Target, a Streptomyces peptidoglycan binding-like domain-containing protein: MLREGDSGPEVVELQQRLTQLLQYIGVADGKYDAGLRRIVSSYQDQHDITGDPDGVYGENTRRDLESRTDEP

Starting design, a 93-residue minibinder: SRAMREFEEIMEAFARANHEVIAEEEDFGPVMRLMREVYMRYLRVVALRSLRLMREALERAREVARELMREYPRHREEFRRVLERVEELLRRV

Backbone model:
Amino acid sequence: MLREGDSGPEVVELQQRLTQLLQYIGVADGKYDAGLRRIVSSYQDQHDITGDPDGVYGENTRRDLESRTDEP
Amino acid sequence: SRAMREFEEIMEAFARANHEVIAEEEDFGPVMRLMREVYMRYLRVVALRSLRLMREALERAREVARELMREYPRHREEFRRVLERVEELLRRV
Repeated sequence: MLREGDSGPEVVELQQRLTQLLQYIGVADGKYDAGLRRIVSSYQDQHDITGDPDGVYGENTRRDLESRTDEP
Repeated sequence: SRAMREFEEIMEAFARANHEVIAEEEDFGPVMRLMREVYMRYLRVVALRSLRLMREALERAREVARELMREYPRHREEFRRVLERVEELLRRV
């Protein structure tokens, strides 16, 4: 589970997967900043993801995103 | 190439400005919509290393930067700095 304030390679992968869908605009710098939080929240709304906190990359959001993208 | 490195740096600065909008503005839909094509063009330039495609991407980035300055007045100076760098590189390619 990734959230605002987190950093590291898992955040890089999240950013890269969102980039494949043209939903991340930015450098994949591995920092879960406020901008990424809002992008994840928007993604969750767009795909009707339930079960994860708003703007948090939890297991439900990850499962959905991974089903739509290739491993980077 | 020197032009490719400058292009990538400009796009990184553009991305940083976009992230400030996304973090701070209640409606960041315009930045997401307008930047989609710019980023698609950027990826093609990186993949194909074409100066013609780079010029085309810079021309579109110029238009989008101007529009974002109008849409997000609180971030106008950040986008203005990006616009200046885009125009400078366009004069050289």

The site combines a target loop, including Leu22 through Val27 and Asp33, with helical residues such as Gly35, Arg38 and Ile39. The binder meets it with its first two helices and the loop between them. All structures and effects on binding described here come from computation, and none has been measured.

## Mutant 1: A3L + N18A

Both positions lie in the binder's first helix, where Ala3 has no steady target contact and Asn18 rests against target Ile25. Predicted affinity is much higher, and this mutant becomes the working design.

Leu3 remains off the interface and Ala18 only grazes Ile25, but binder His19 now reaches target Gly35, and binder Tyr39 hydrogen-bonds to the target's Gly26 backbone. Alanine may stabilize the helix and let it settle closer, although neither mutation is tested alone.

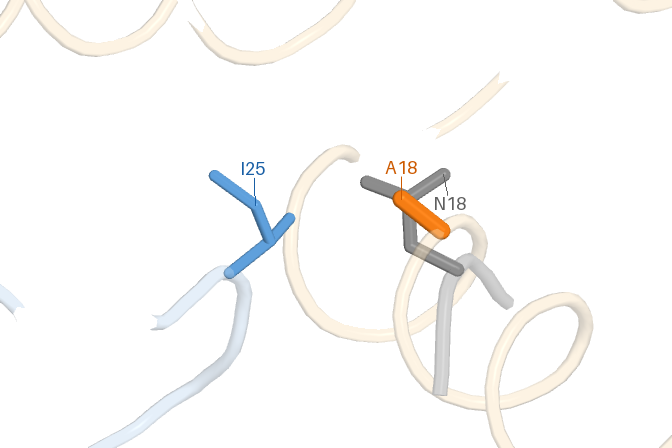
N18A beside target Ile25, with the old side chain gray, the new one orange and target residues blue. Each close-up shows one of several predicted models, with close polar atoms joined by dashes; the discussion ignores those that don't recur across predictions.

## Mutant 2: A23E + M35Q

Binder Ala23, in the first helix, touches target Ala34, while Met35, in the second, lies against target Ile25. The modelled interface deteriorates, and the pair is dropped.

Glu23 adds contacts with target Gly35 and Arg38 but brings a negative charge near target Asp33. Gln35 still meets Ile25, now with a polar amide. Either mismatch could contribute.

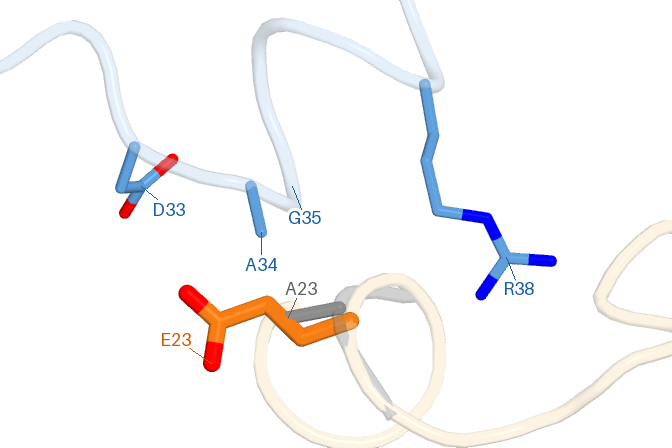
A23E with target Asp33, Ala34, Gly35 and Arg38.

## Mutant 3: E24M + E25N

Glu24, ending the binder's first helix, brushes target Arg38, and the backbone of loop residue Glu25 hydrogen-bonds to it. The change is predicted to be severely damaging and is not kept.

No reliable binding mode emerges. Removing acidic side chains near the arginine may weaken electrostatic attraction or reshape the loop.

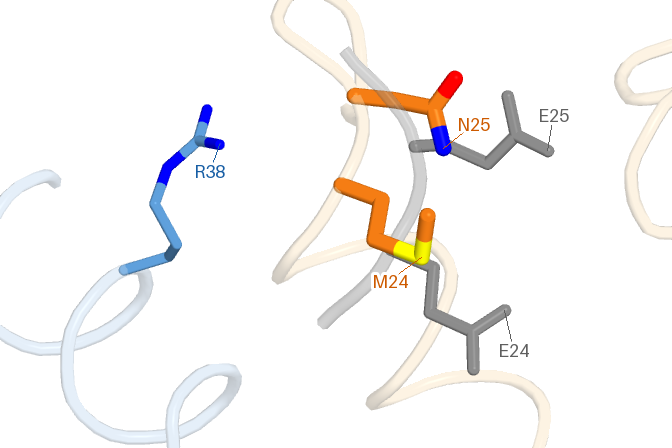
E24M and E25N with target Arg38.

## Mutant 4: A15S + E26D

Ala15 in the binder's first helix sits on target Gly26, and the backbone of loop residue Glu26 bonds to target Arg38. Predicted affinity is much lower, so the working design stands.

Both replacements make only glancing contact, and binder Tyr39 loses its packing on target Thr19 and Ile25. Aspartate preserves the charge, so any harm at position 26 probably concerns length or backbone preference. Serine may be too polar for the close fit at 15.

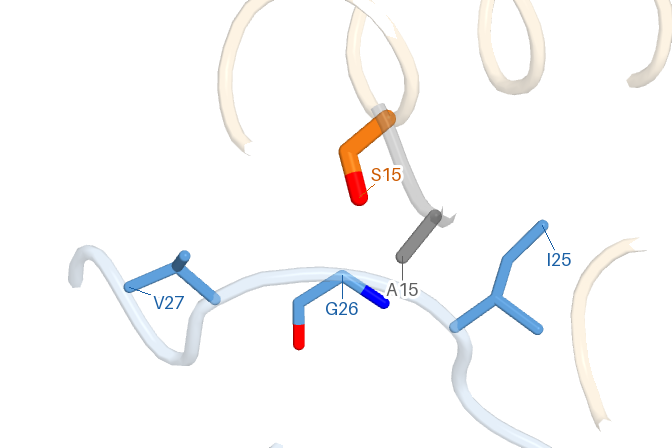
A15S with target Ile25, Gly26 and Val27.

## Mutant 5: F28Y + R36Y

Binder loop residue Phe28 leans on target Arg38. Arg36, in the second helix, touches target Leu22 and hydrogen-bonds to its backbone. The modelled interface deteriorates sharply, and both mutations are discarded.

Tyr28 gains a hydrogen bond to target Ser42, whereas Tyr36 keeps the Leu22 contact without the bond. Binder Ala15 and His19 also lose contacts, suggesting that the larger rings shift the binder.

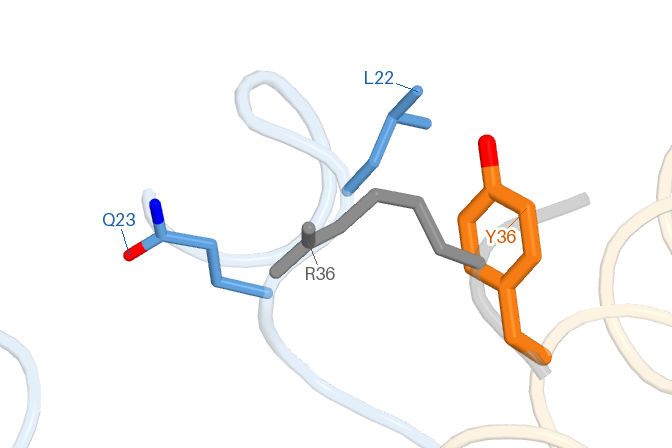
R36Y with target Leu22 and Gln23.

## Mutant 6: E26N + F28I

Both binder loop residues engage target Arg38, Glu26 through its backbone and Phe28 through packing. Predicted affinity falls far below that of the working design, which is retained.

Ile28 touches Arg38 and target Ser42, but Asn26 loses the backbone bond, as Asp26 did. Shorter side chains at 26 may favor a different loop shape, though neither is tested alone.

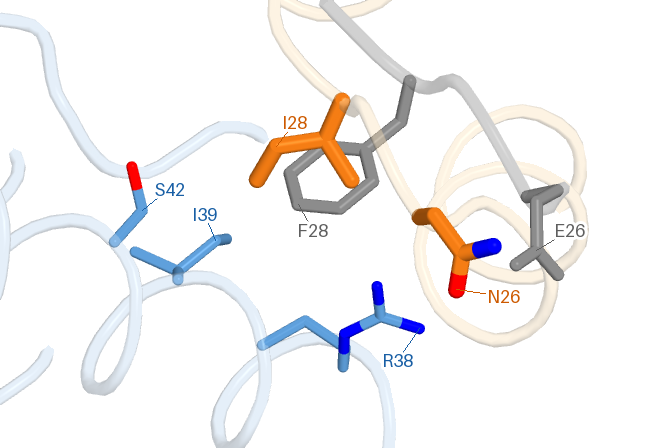
E26N and F28I with target Arg38, Ile39 and Ser42.

## Mutant 7: R16T + Y39H

Arg16 in the binder's first helix contacts target Val27. Tyr39 in the second covers target Thr19 and Ile25 and bonds to the Gly26 backbone. The pair is predicted to be tolerated, but offers no gain and is not adopted.

Thr16 and His39 scarcely reach the target. The lost contacts therefore appear dispensable, including the hydrogen bond that arose in mutant 1.

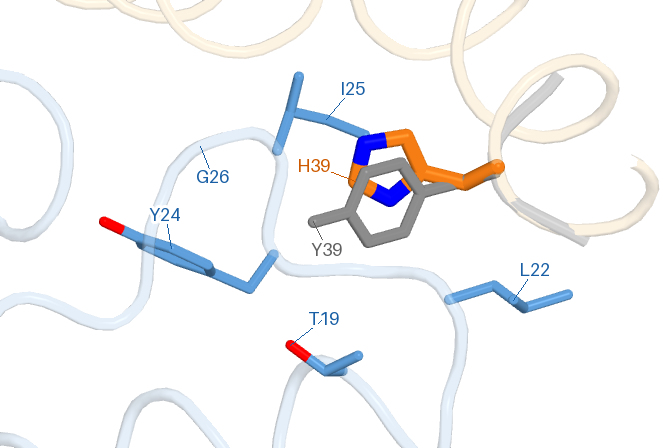
Y39H with target Thr19, Leu22, Tyr24, Ile25 and Gly26.

## Mutant 8: E25W + R36S

The backbone of binder Glu25 bonds to target Arg38, and binder Arg36 packs and hydrogen-bonds at target Leu22. This combination is predicted to be highly damaging and is rejected.

The binder cannot be placed with confidence. Tryptophan puts bulk where the loop had an acid, and serine is probably too short to reach Leu22.

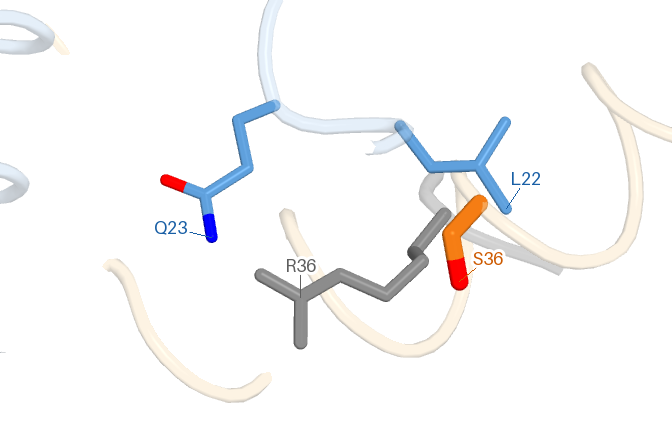
R36S with target Leu22 and Gln23.

## Mutant 9: E12A

Glu12, in the binder's first helix, lies against target Val27. Predicted affinity is essentially unchanged, and the working design keeps its glutamate.

Ala12 makes only faint contact with the valine. Together with mutant 7, this suggests that packing on Val27 contributes little.

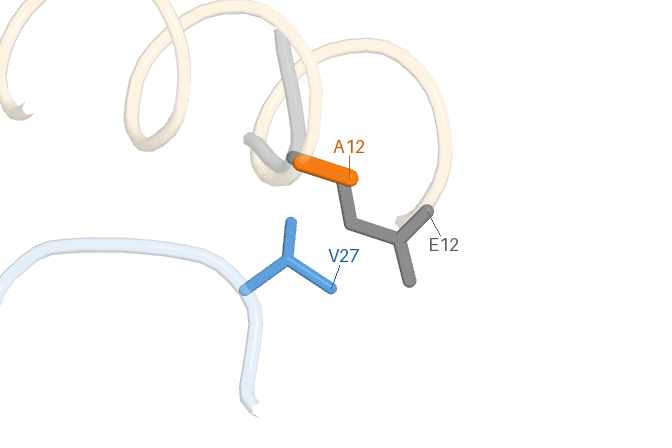
E12A beside target Val27.

## Mutant 10: A15L + H19N

Binder Ala15 sits on target Gly26. One turn along, His19 contacts target Tyr24, Gly26, Asp33 and Gly35, and hydrogen-bonds to Asp33 and the Ile25 backbone. The modelled interface deteriorates greatly, and neither mutation is kept.

The predicted placement is unreliable. Leucine may crowd Gly26, while asparagine may lack the reach to replace histidine's bonds.

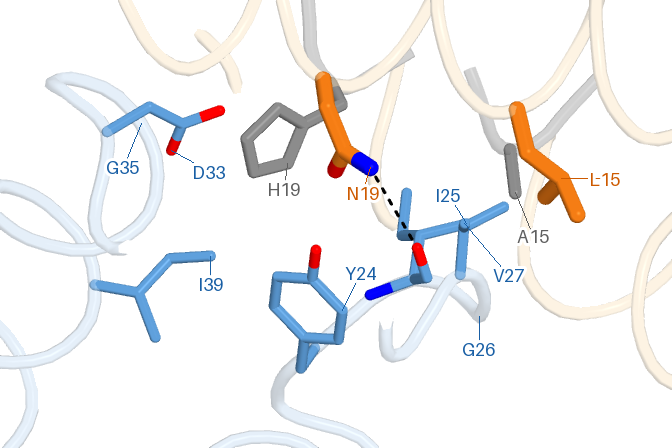
A15L and H19N with target Tyr24, Ile25, Gly26, Val27, Asp33, Gly35 and Ile39.

## Mutant 11: E20K + E78D

Neither Glu20 in the binder's first helix nor Glu78 in its fourth touches the target consistently. The pair is predicted to be advantageous and enters the working design.

Lys20 and Asp78 also lack steady contacts, so direct interactions do not explain the gain. Longer-range attraction between lysine and the acidic target is one possibility.

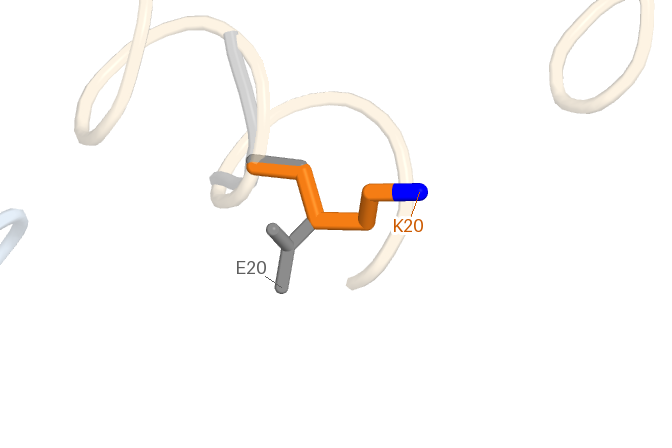
E20K, with no target residue close enough to be drawn.

## Mutant 12: I22A + F28D

Ile22 in the binder's first helix nestles among target Ile25, Gly35 and Ile39, with its backbone bonded to Arg38, on which binder Phe28 rests. Predicted affinity drops steeply, and the mutant is set aside.

No dependable complex is obtained. Both mutations remove hydrophobic surface, a loss that any attraction between Asp28 and Arg38 apparently fails to offset.

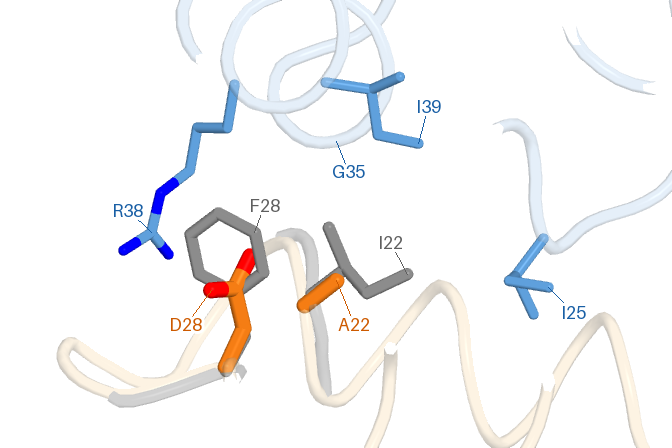
I22A and F28D laid onto the earlier design's pose, with target Ile25, Gly35, Arg38 and Ile39.

## Mutant 13: M40R

Met40, in the binder's second helix, just skims target Leu22. The modelled interface improves, and Arg40 is carried forward.

The arginine makes fuller contact with Leu22. Its long aliphatic stem plausibly covers the leucine while the charged tip stays in solvent.

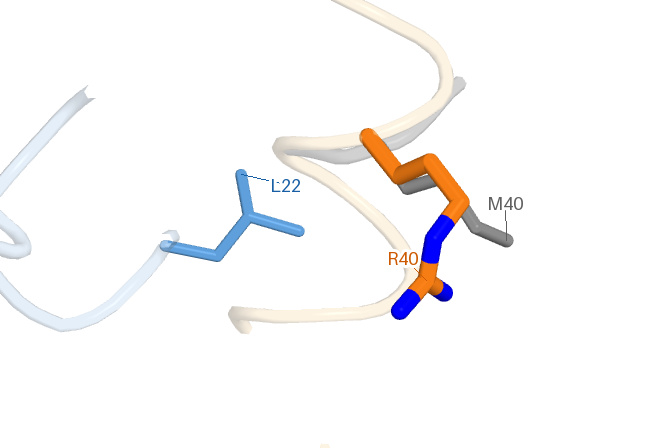
M40R beside target Leu22.

## Mutant 14: I22Q + F28V

Binder Ile22 fits against target Ile25, Gly35 and Ile39, and binder Phe28 against target Arg38. Replacing them is predicted to be very damaging, so both stay.

The binding mode is again uncertain. Glutamine brings polarity to a nonpolar patch, and valine lacks a flat ring to lay against the arginine. As in mutant 12, the separate effects are unresolved.

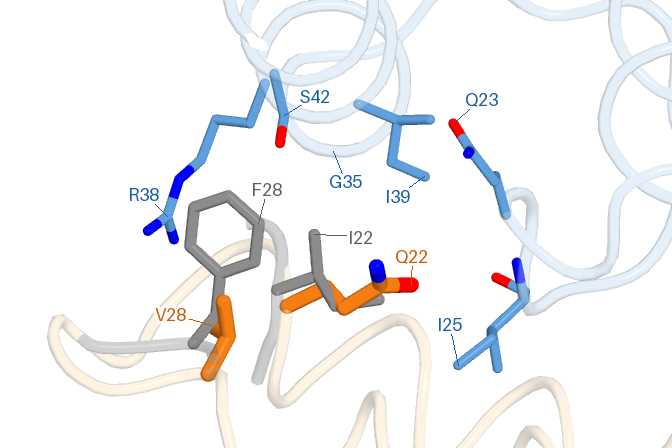
I22Q and F28V with target Gln23, Ile25, Gly35, Arg38, Ile39 and Ser42.

## Mutant 15: A15K

The methyl group of binder Ala15 faces target Gly26. With lysine there, predicted affinity is much lower, and alanine is retained.

This mutation alone leaves the binder without a credible placement. Glycine allows a helix to approach closely, probably leaving little room for anything larger or more polar than alanine. That reading also fits the Ser15 and Leu15 mutants.

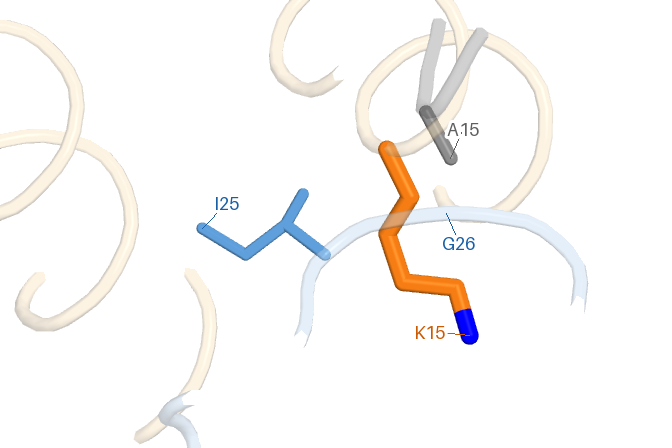
A15K with target Ile25 and Gly26.

## Mutant 16: M35Q

Binder Met35 lies against target Ile25 and is now changed without A23E. The modelled interface deteriorates markedly, and the mutation is not adopted.

Gln35 still touches Ile25, while binder Tyr39 moves toward target Leu22 and loses its Ile25 contact and Gly26 bond. Because mutant 7 tolerates weakened contacts at 39, the likelier cost is a polar amide against the isoleucine.

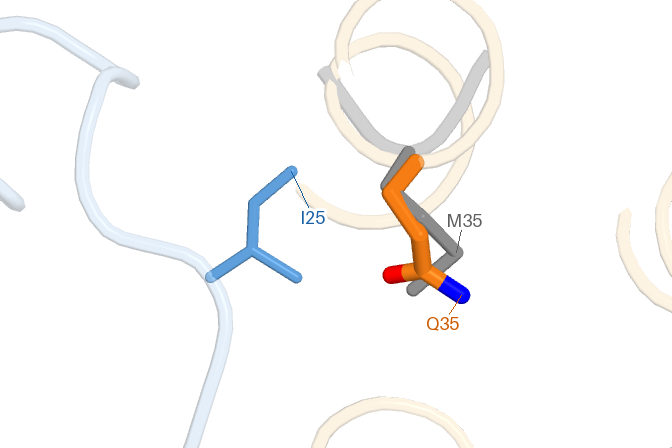
M35Q beside target Ile25.

## Mutant 17: E25Q + R36A

Binder Glu25 bonds through its backbone to target Arg38, and binder Arg36 rests on target Leu22. Predicted affinity is far lower, leaving the working design as it is.

Gln25 preserves the bond but not the charge, and Ala36 leaves Leu22 and only brushes target Ile25. Binder Arg16 trades target Val27 for a salt bridge with Asp29, close to the like-charged Lys31. Either the lost charge or the lost packing could underlie the decline.

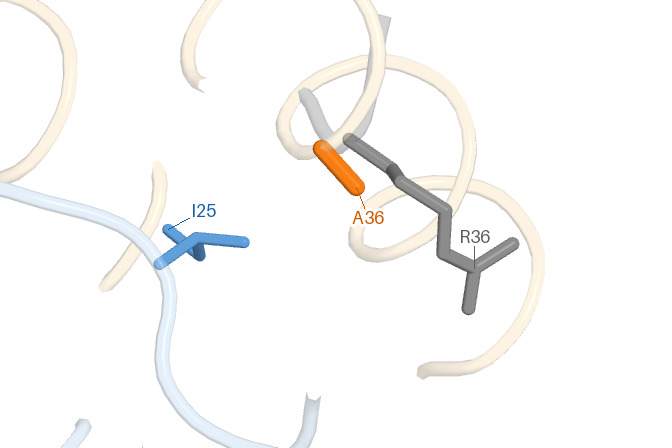
R36A with target Ile25, showing the old binder laid onto the new pose.

## Mutant 18: H19A + E24S

Binder His19 bridges target Asp33 and the Ile25 backbone, while binder Glu24 makes slight contact with target Arg38. The pair is predicted to be strongly damaging and is discarded.

Ser24 remains marginal, but Ala19 forfeits the hydrogen bonds and retains only light contact with target Ile25 and Gly26. Losing histidine is the more plausible cause, although it is not isolated.

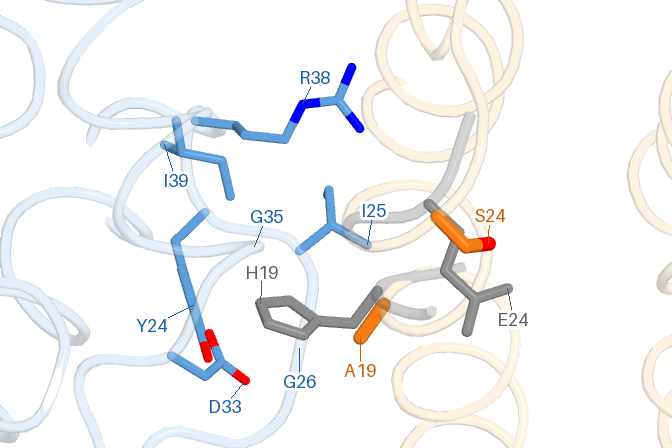
H19A and E24S with target Tyr24, Ile25, Gly26, Asp33, Gly35, Arg38 and Ile39.

## Mutant 19: E25S + E26K

Both binder glutamates offer backbone hydrogen bonds to target Arg38. The modelled interface deteriorates severely, and the mutations are not kept.

No trustworthy arrangement is found. The loop changes from acidic to basic, which may repel the arginine and disturb the backbone around it.

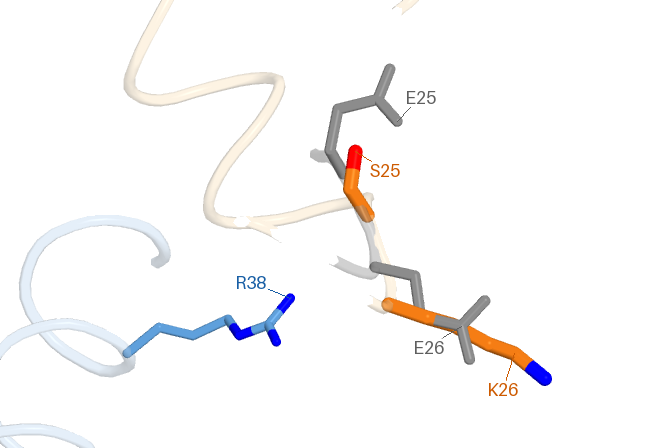
E25S and E26K with target Arg38.

## Final design and target preferences

The best design is mutant 13, carrying A3L + N18A + E20K + M40R + E78D. Its interface is modelled with confidence, and its predicted affinity is much higher than that of the starting design.

Final sequence: SRLMREFEEIMEAFARAAHKVIAEEEDFGPVMRLMREVYRRYLRVVALRSLRLMREALERAREVARELMREYPRHREDFRRVLERVEELLRRV

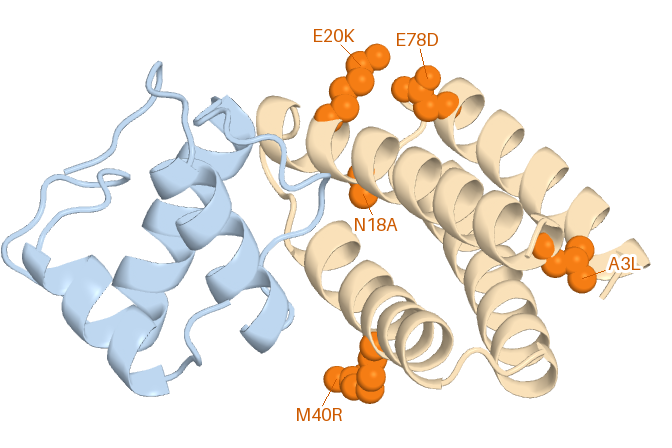
The whole final complex, with the target pale blue, the binder pale orange and side chains that differ from the start as orange spheres.

The predictions favor a close approach to the target's Ile25–Gly26 loop, with alanine at binder position 15 and hydrophobic methionine at 35. Single mutations support both preferences, as well as arginine at 40 against target Leu22.

Paired mutations give less certain support for His19 bridging target Asp33 and the Ile25 backbone, Ile22 filling the nonpolar patch near target Ile39, and Arg36 reaching Leu22. Around target Arg38, they favor an aromatic Phe28 and a loop that keeps Glu25 and Glu26 with their backbone bonds. Binder Ala18 and Lys20 each belong to a favorable pair, whereas positions 12, 16 and 39 appear permissive.

The changes to avoid, according to the predictions, are bulk facing target Gly26, polar replacements against Ile25, loss of the histidine, and shortening or removing the acidic side chains of the loop beside Arg38.